# Reshaping a minibinder against an HK97 gp10 family phage protein

The starting design is a 72-residue helical minibinder that lays its second and third helices against a mostly helical surface of its target, an HK97 gp10 family phage protein.

Target sequence: METEGTLEPESEATAEAAFESAGPTAQSVVREVAKAMEFDREEYRDRVTGDVVETARNVLFADRLAVTVGSREEFDAWCEENPEYEVTEFGSDSVERVVWHAAPFAGEVVAATFQNEREAAVGTLRRRAFSRLYRPRFEESGDADGESEDTDATTDA

Starting binder sequence: MSEEEREEVVREIYDELMENPSKEIKGPKSPEDPFMQYFRTFVKYYRELRGNDISKKELFDLFVMFLKRLLQ

The predicted pose of the binder on its target:
């Protein structure tokens, strides 16, 4: 049984602080991509939107999440020792290897089974756990309740 | 490139990354920036599949689509 990564927030405040701390890095890495692609100032302003930076931030945060790799028996034992956690499991229950992320602040654990490709399983679980456990909370917390009343935005066809 | 073609190439690159981590891309040139590894890997696989005949804006947009797929 091995754990990769260290981010396992004990409180919502700790989770939010970690998410906010990824913001400057997200801005920086998107800028580095734009430089590598040789964008001029106009191209940068046109393509590097808030949505792009936020996407990068989500990826950077998700990749820091702690993931434990173990056997089915090890995961089941963990669940028995932590009965207060709501369990969400993906994959076939007949597969013997499991990756999981526990989120103490939420009282939830997300798990997935995998046969091979441990590194891919860890990454997929991180991103799935982010989308399920973290993203909804960060979007609600960040709203400040000052949303625009009018959305006359035209979407491209 | 049609939206369907864009989604297809992004999916193909995603599958390649998840199934066959590049043996030539074990770490970033900047060890403290794993995000740039996603970018370099994406560009490498794109070039192998489609070549270099693509605008900067379209390649950037495809990379963003790829990142969004990582988060699904």

Binder Phe35, Phe39, Phe60 and Phe63 cover a hydrophobic patch around target Val33 and Met37. Binder Lys56, Asp61 and Lys68 form salt bridges with target Glu43, Arg47 and Asp51, respectively, while the binder's C-terminal end reaches target Arg127 and Phe130.

All structures and binding changes here are computational predictions, not observations. Each mutant is built from and compared with the reference, the best design so far.

## 1. Leu59Arg and Asp61Glu

Together, Leu59Arg and Asp61Glu are predicted to be very harmful. Arginine still lies against target Met37, but the longer glutamate loses the salt bridge to target Arg47, and binder Lys56 loses its bridge to target Glu43. Charge beside a hydrophobic patch or disrupted pairing could be responsible; neither substitution is tested alone.

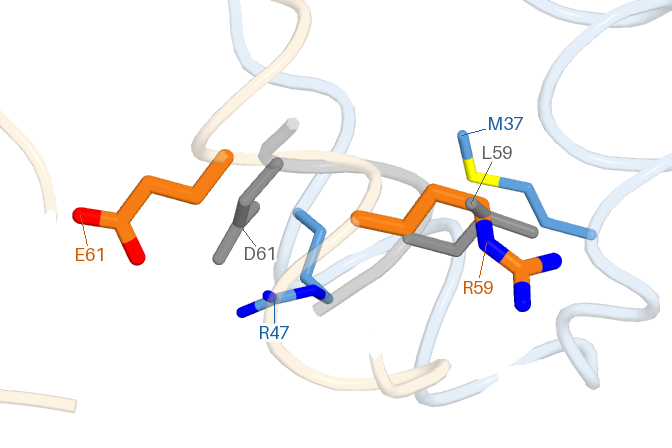
Leu59Arg and Asp61Glu, with old side chains in gray, new ones in orange, and target Met37 and Arg47 in blue. These views use one predicted model apiece and draw its polar contacts as dashes; the description keeps to bonds found in a majority of the models.

## 2. Asp33Ile

Asp33Ile is predicted to be harmless but brings no gain. This helix 2 aspartate only grazes target Val29, and isoleucine finds no lasting partner, so little seems to be at stake.

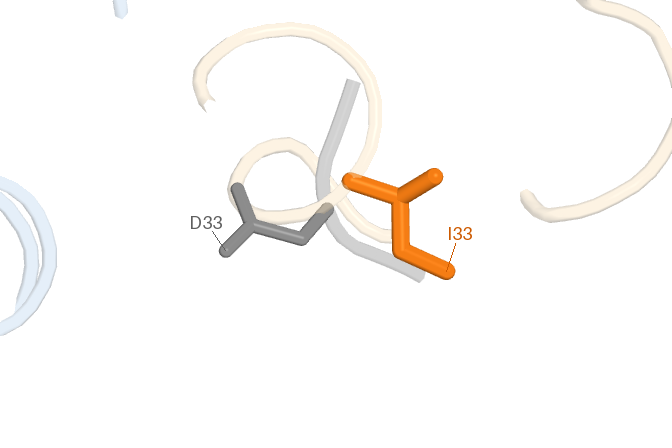
Asp33Ile, with the old binder overlaid on the new pose.

## 3. Leu71Met

The prediction for Leu71Met is neutral. Near the end of helix 3, methionine preserves leucine's packing against target Asn58, Val59 and Phe130 and adds Arg127. Its backbone hydrogen bond shifts from target Ser131 to Arg135. A similarly sized hydrophobic side chain apparently serves equally well.

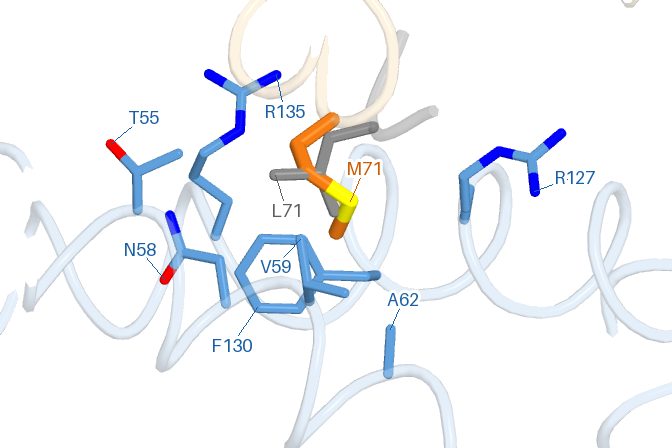
Leu71Met among target Asn58, Val59, Arg127, Phe130 and Arg135.

## 4. Phe39Ala

Phe39Ala is predicted to be severely harmful. The original ring extends from helix 2 onto target Val33, Ala36 and Met37. With alanine, the binder cannot be placed reliably, so its contacts are unknown. A methyl group probably leaves too much of this patch uncovered.

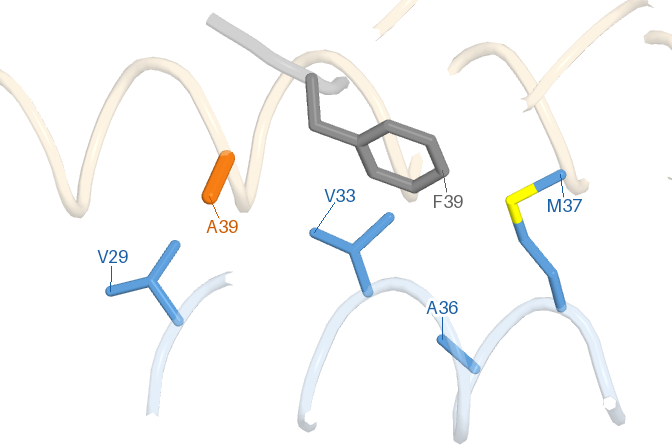
Phe39Ala beside target Val29, Val33, Ala36 and Met37.

## 5. Met18Glu

Met18Glu comes out as harmless in the prediction, without improving anything. On helix 1, methionine merely brushes target Thr124 and Arg127. Glutamate makes no persistent contact: an opposite charge nearby does not guarantee a salt bridge.

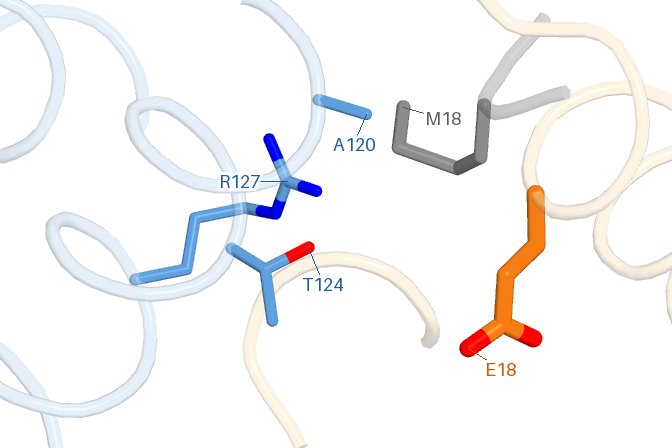
Met18Glu near target Ala120, Thr124 and Arg127.

## 6. Leu67Gln and Leu71Trp

Combining Leu67Gln with Leu71Trp is predicted to do great harm. On helix 3, glutamine keeps leucine's contact with target Thr55 but gives up Val59. Tryptophan adds packing against target Ala62 and Arg127, yet the backbone hydrogen bond to target Ser131 disappears, as does binder Tyr38's bond to target Arg127. Added polarity, added bulk or both may be at fault.

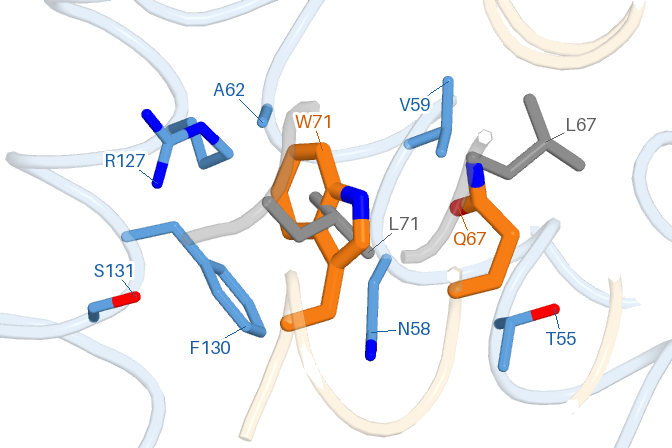
Leu67Gln and Leu71Trp with target Thr55, Val59, Ala62, Arg127 and Ser131.

## 7. Phe63Val

Phe63Val is predicted to be strongly harmful. Phenylalanine reaches target Val33 from helix 3, whereas valine has no stable target contact. Other contacts rearrange, with binder Met36 leaving target Glu32 and binder Lys56 leaving target Phe39. The ring may therefore support the surrounding interface.

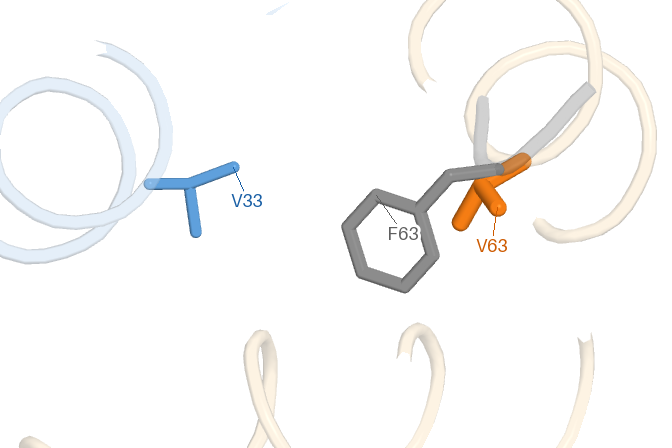
Phe63Val next to target Val33.

## 8. Glu16Leu

Glu16Leu is predicted to be helpful, and this mutant replaces the starting design as the reference. Neither side chain steadily touches the target from helix 1, so contacts do not explain the gain. An effect on the binder's own fold is possible.

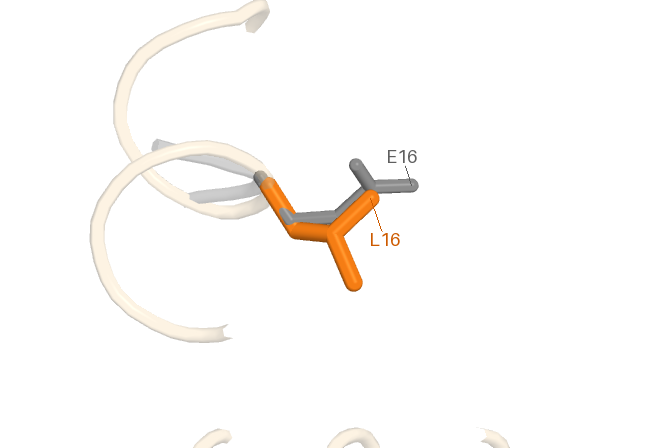
Glu16Leu, with no target residue close enough to draw.

## 9. Phe39Val and Phe60Trp

The pair Phe39Val and Phe60Trp is predicted to be highly harmful. Binder position 39 leaves target Val33 and Met37 for Val29. On helix 3, tryptophan gains target Val30, Ala34, Val48 and a hydrogen bond to the Arg47 backbone, but loses Val52. Binder Phe35 also slips off target Val33. The new contacts apparently cannot replace the original fit, though neither substitution can be blamed alone.

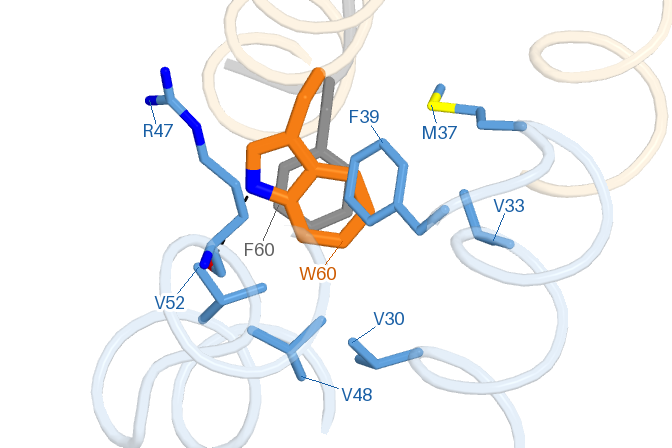
Phe60Trp among target Val33, Met37, Phe39, Arg47 and Val52.

## 10. Leu70Tyr

A harmful effect is predicted for Leu70Tyr. Both residues rest against target Arg127 from helix 3, but only leucine also makes a backbone hydrogen bond to it. The larger ring may disturb the geometry that bond needs.

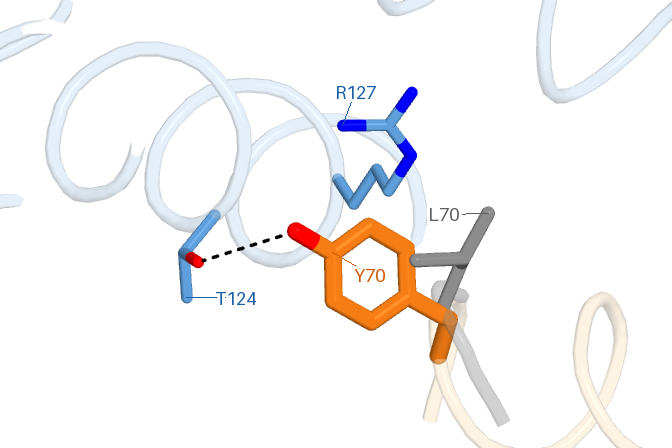
Leu70Tyr beside target Thr124 and Arg127.

## 11. Phe60Ser

Phe60Ser is predicted to be harmful. The binder's ring sits among target Val33, Met37, Phe39, Arg47 and Val52. Serine retains packing only with target Met37, and its new hydrogen bond to target Arg47 seems poor compensation for the vacated hydrophobic pocket.

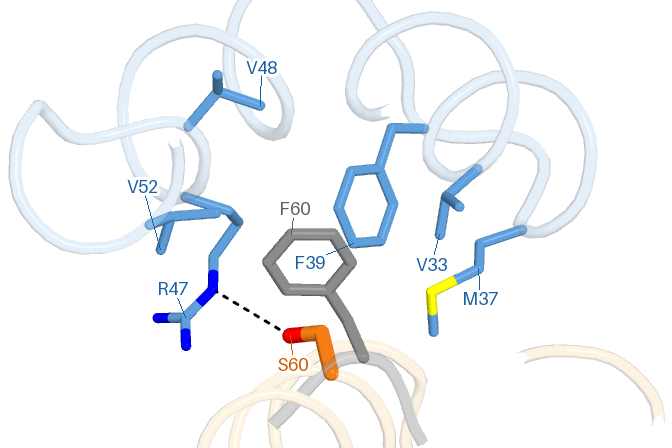
Phe60Ser with target Val33, Met37, Phe39, Arg47 and Val52.

## 12. Met36Ile

Met36Ile is predicted to be harmless, leaving the reference in place. This helix 2 position keeps target Glu32 and trades target Val33 for Val29, while binder Phe35 picks up target Val30. The hydrophobic exchange looks roughly even.

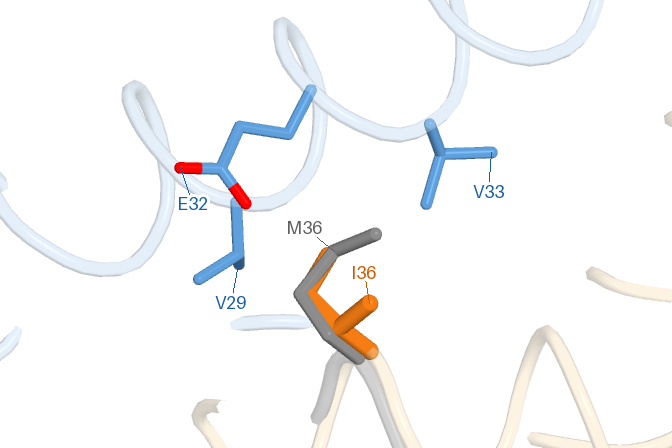
Met36Ile against target Val29, Glu32 and Val33.

## 13. Gly27Asn

Predicted binding is essentially unchanged by Gly27Asn. Neither residue engages the target steadily from this loop. Contacts appear elsewhere, including binder Pro31 with target Thr25, without evident benefit.

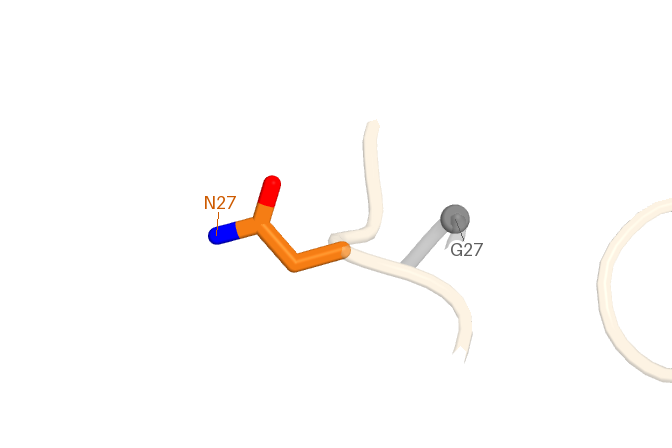
Gly27Asn, with no target residue within drawing range.

## 14. Phe60Ile

Phe60Ile is predicted to be very harmful. Isoleucine holds target Met37 and Phe39 but loses Val33, Arg47 and Val52, and binder Phe63 also parts from target Val33. Hydrophobicity alone seems insufficient without the ring's shape and reach. The contacts do not clearly explain why serine does less damage.

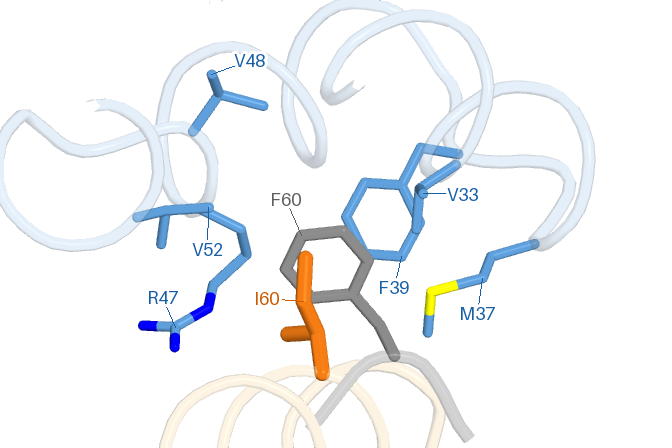
Phe60Ile amid target Val33, Met37, Phe39, Arg47 and Val52.

## 15. Pro21Tyr

The prediction for Pro21Tyr is helpful, and it joins Glu16Leu in the reference. Proline touches only target Ala120 from helix 1, while tyrosine also lies against target Glu119. The gain may come from this broader coverage or from lifting proline's backbone constraint.

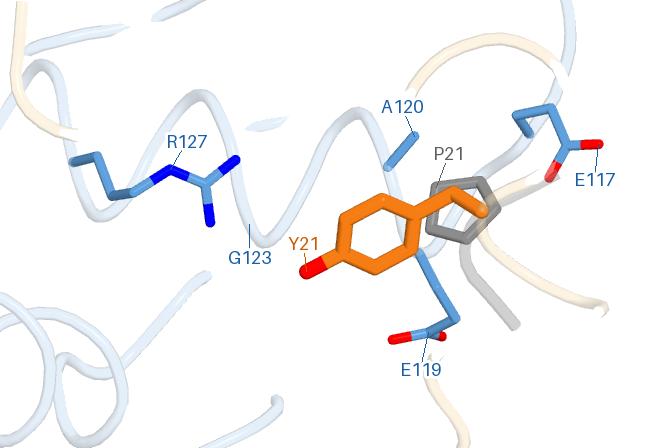
Pro21Tyr near target Glu117, Glu119 and Ala120.

## 16. Leu70Thr

Leu70Thr is predicted to be harmless and is not carried forward. Threonine gives up leucine's packing against target Arg127 but still hydrogen-bonds to it, and binder Phe35 gains target Val59. Alongside the tyrosine result, this suggests that hydrogen bonding matters more here than bulk.

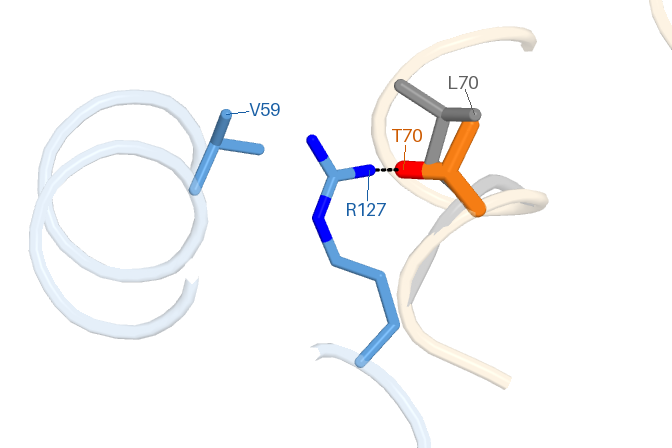
Leu70Thr with target Val59 and Arg127.

## 17. Leu71Ser

Leu71Ser is predicted to be harmful. Serine keeps target Asn58 but loses Val59 and Phe130. Its backbone hydrogen bond moves from target Ser131 to Arg135, as it does harmlessly with methionine, so lost hydrophobic packing is the likelier cause.

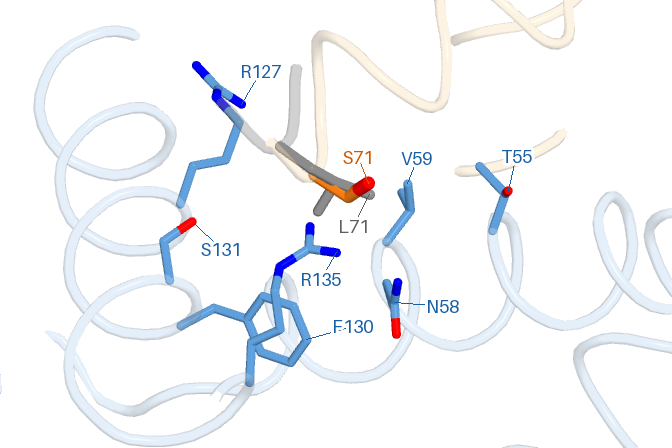
Leu71Ser among target Asn58, Val59, Phe130, Ser131 and Arg135.

## 18. Pro34Leu and Leu70Met

Pro34Leu and Leu70Met together are predicted to be helpful, and both enter the reference. On helix 2, leucine settles against target Asp63, which proline hardly reaches. Methionine preserves both the packing and the backbone hydrogen bond with target Arg127.

Elsewhere, binder Tyr21 gains target Glu117, and binder Glu32 gains target Thr25 and Val29. Binder Tyr38 loses target Val59 and Asp63, and binder Phe63 loses target Val33. The binder appears to reseat itself, and neither substitution can take sole credit.

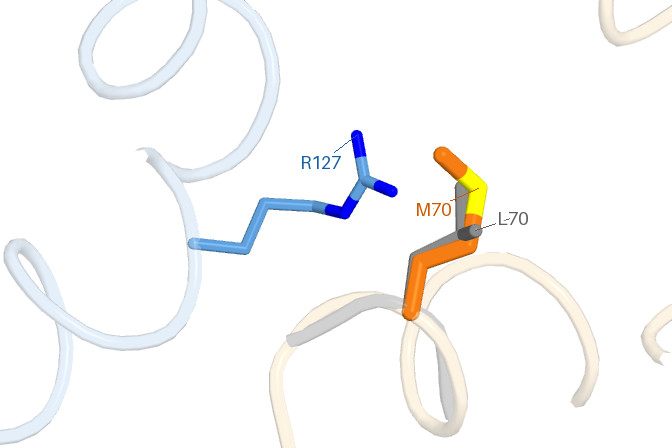
Leu70Met beside target Arg127.

## The final design

The best design carries Glu16Leu, Pro21Tyr, Pro34Leu and Leu70Met. It is predicted to bind far better than the start, with a confidently modelled interface.

Final binder sequence: MSEEEREEVVREIYDLLMENYSKEIKGPKSPEDLFMQYFRTFVKYYRELRGNDISKKELFDLFVMFLKRMLQ

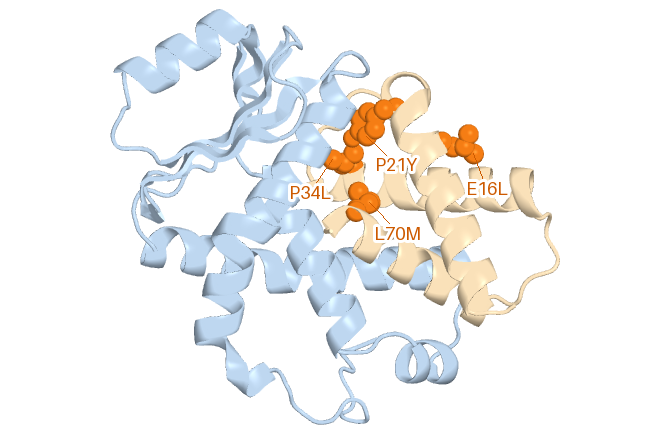
The final complex, with the target pale blue, the binder pale orange and the substituted side chains as orange spheres.

## What this target wants from a binder

The predictions favor phenylalanine at binder positions 39 and 60, covering target Val33 and Met37, with binder Phe35 packing alongside. They also favor keeping binder Phe63, although its direct contact is absent from the final design. Binder position 71 suits leucine or methionine against target Val59 and Phe130, while position 70 suits residues that preserve a hydrogen bond to target Arg127.

Around this core, the favored binder has tyrosine at 21, leucine at 16, and Leu34 together with Met70. It retains the salt bridges from its Lys56, Asp61 and Lys68. The substitutions tried at binder positions 18, 27, 33 and 36 make little difference.

The predictions argue against smaller side chains at binder positions 39, 60 and 63, serine at 71 and tyrosine at 70. They also disfavor Leu59Arg with Asp61Glu, Leu67Gln with Leu71Trp, and Phe39Val with Phe60Trp, each judged only as a pair.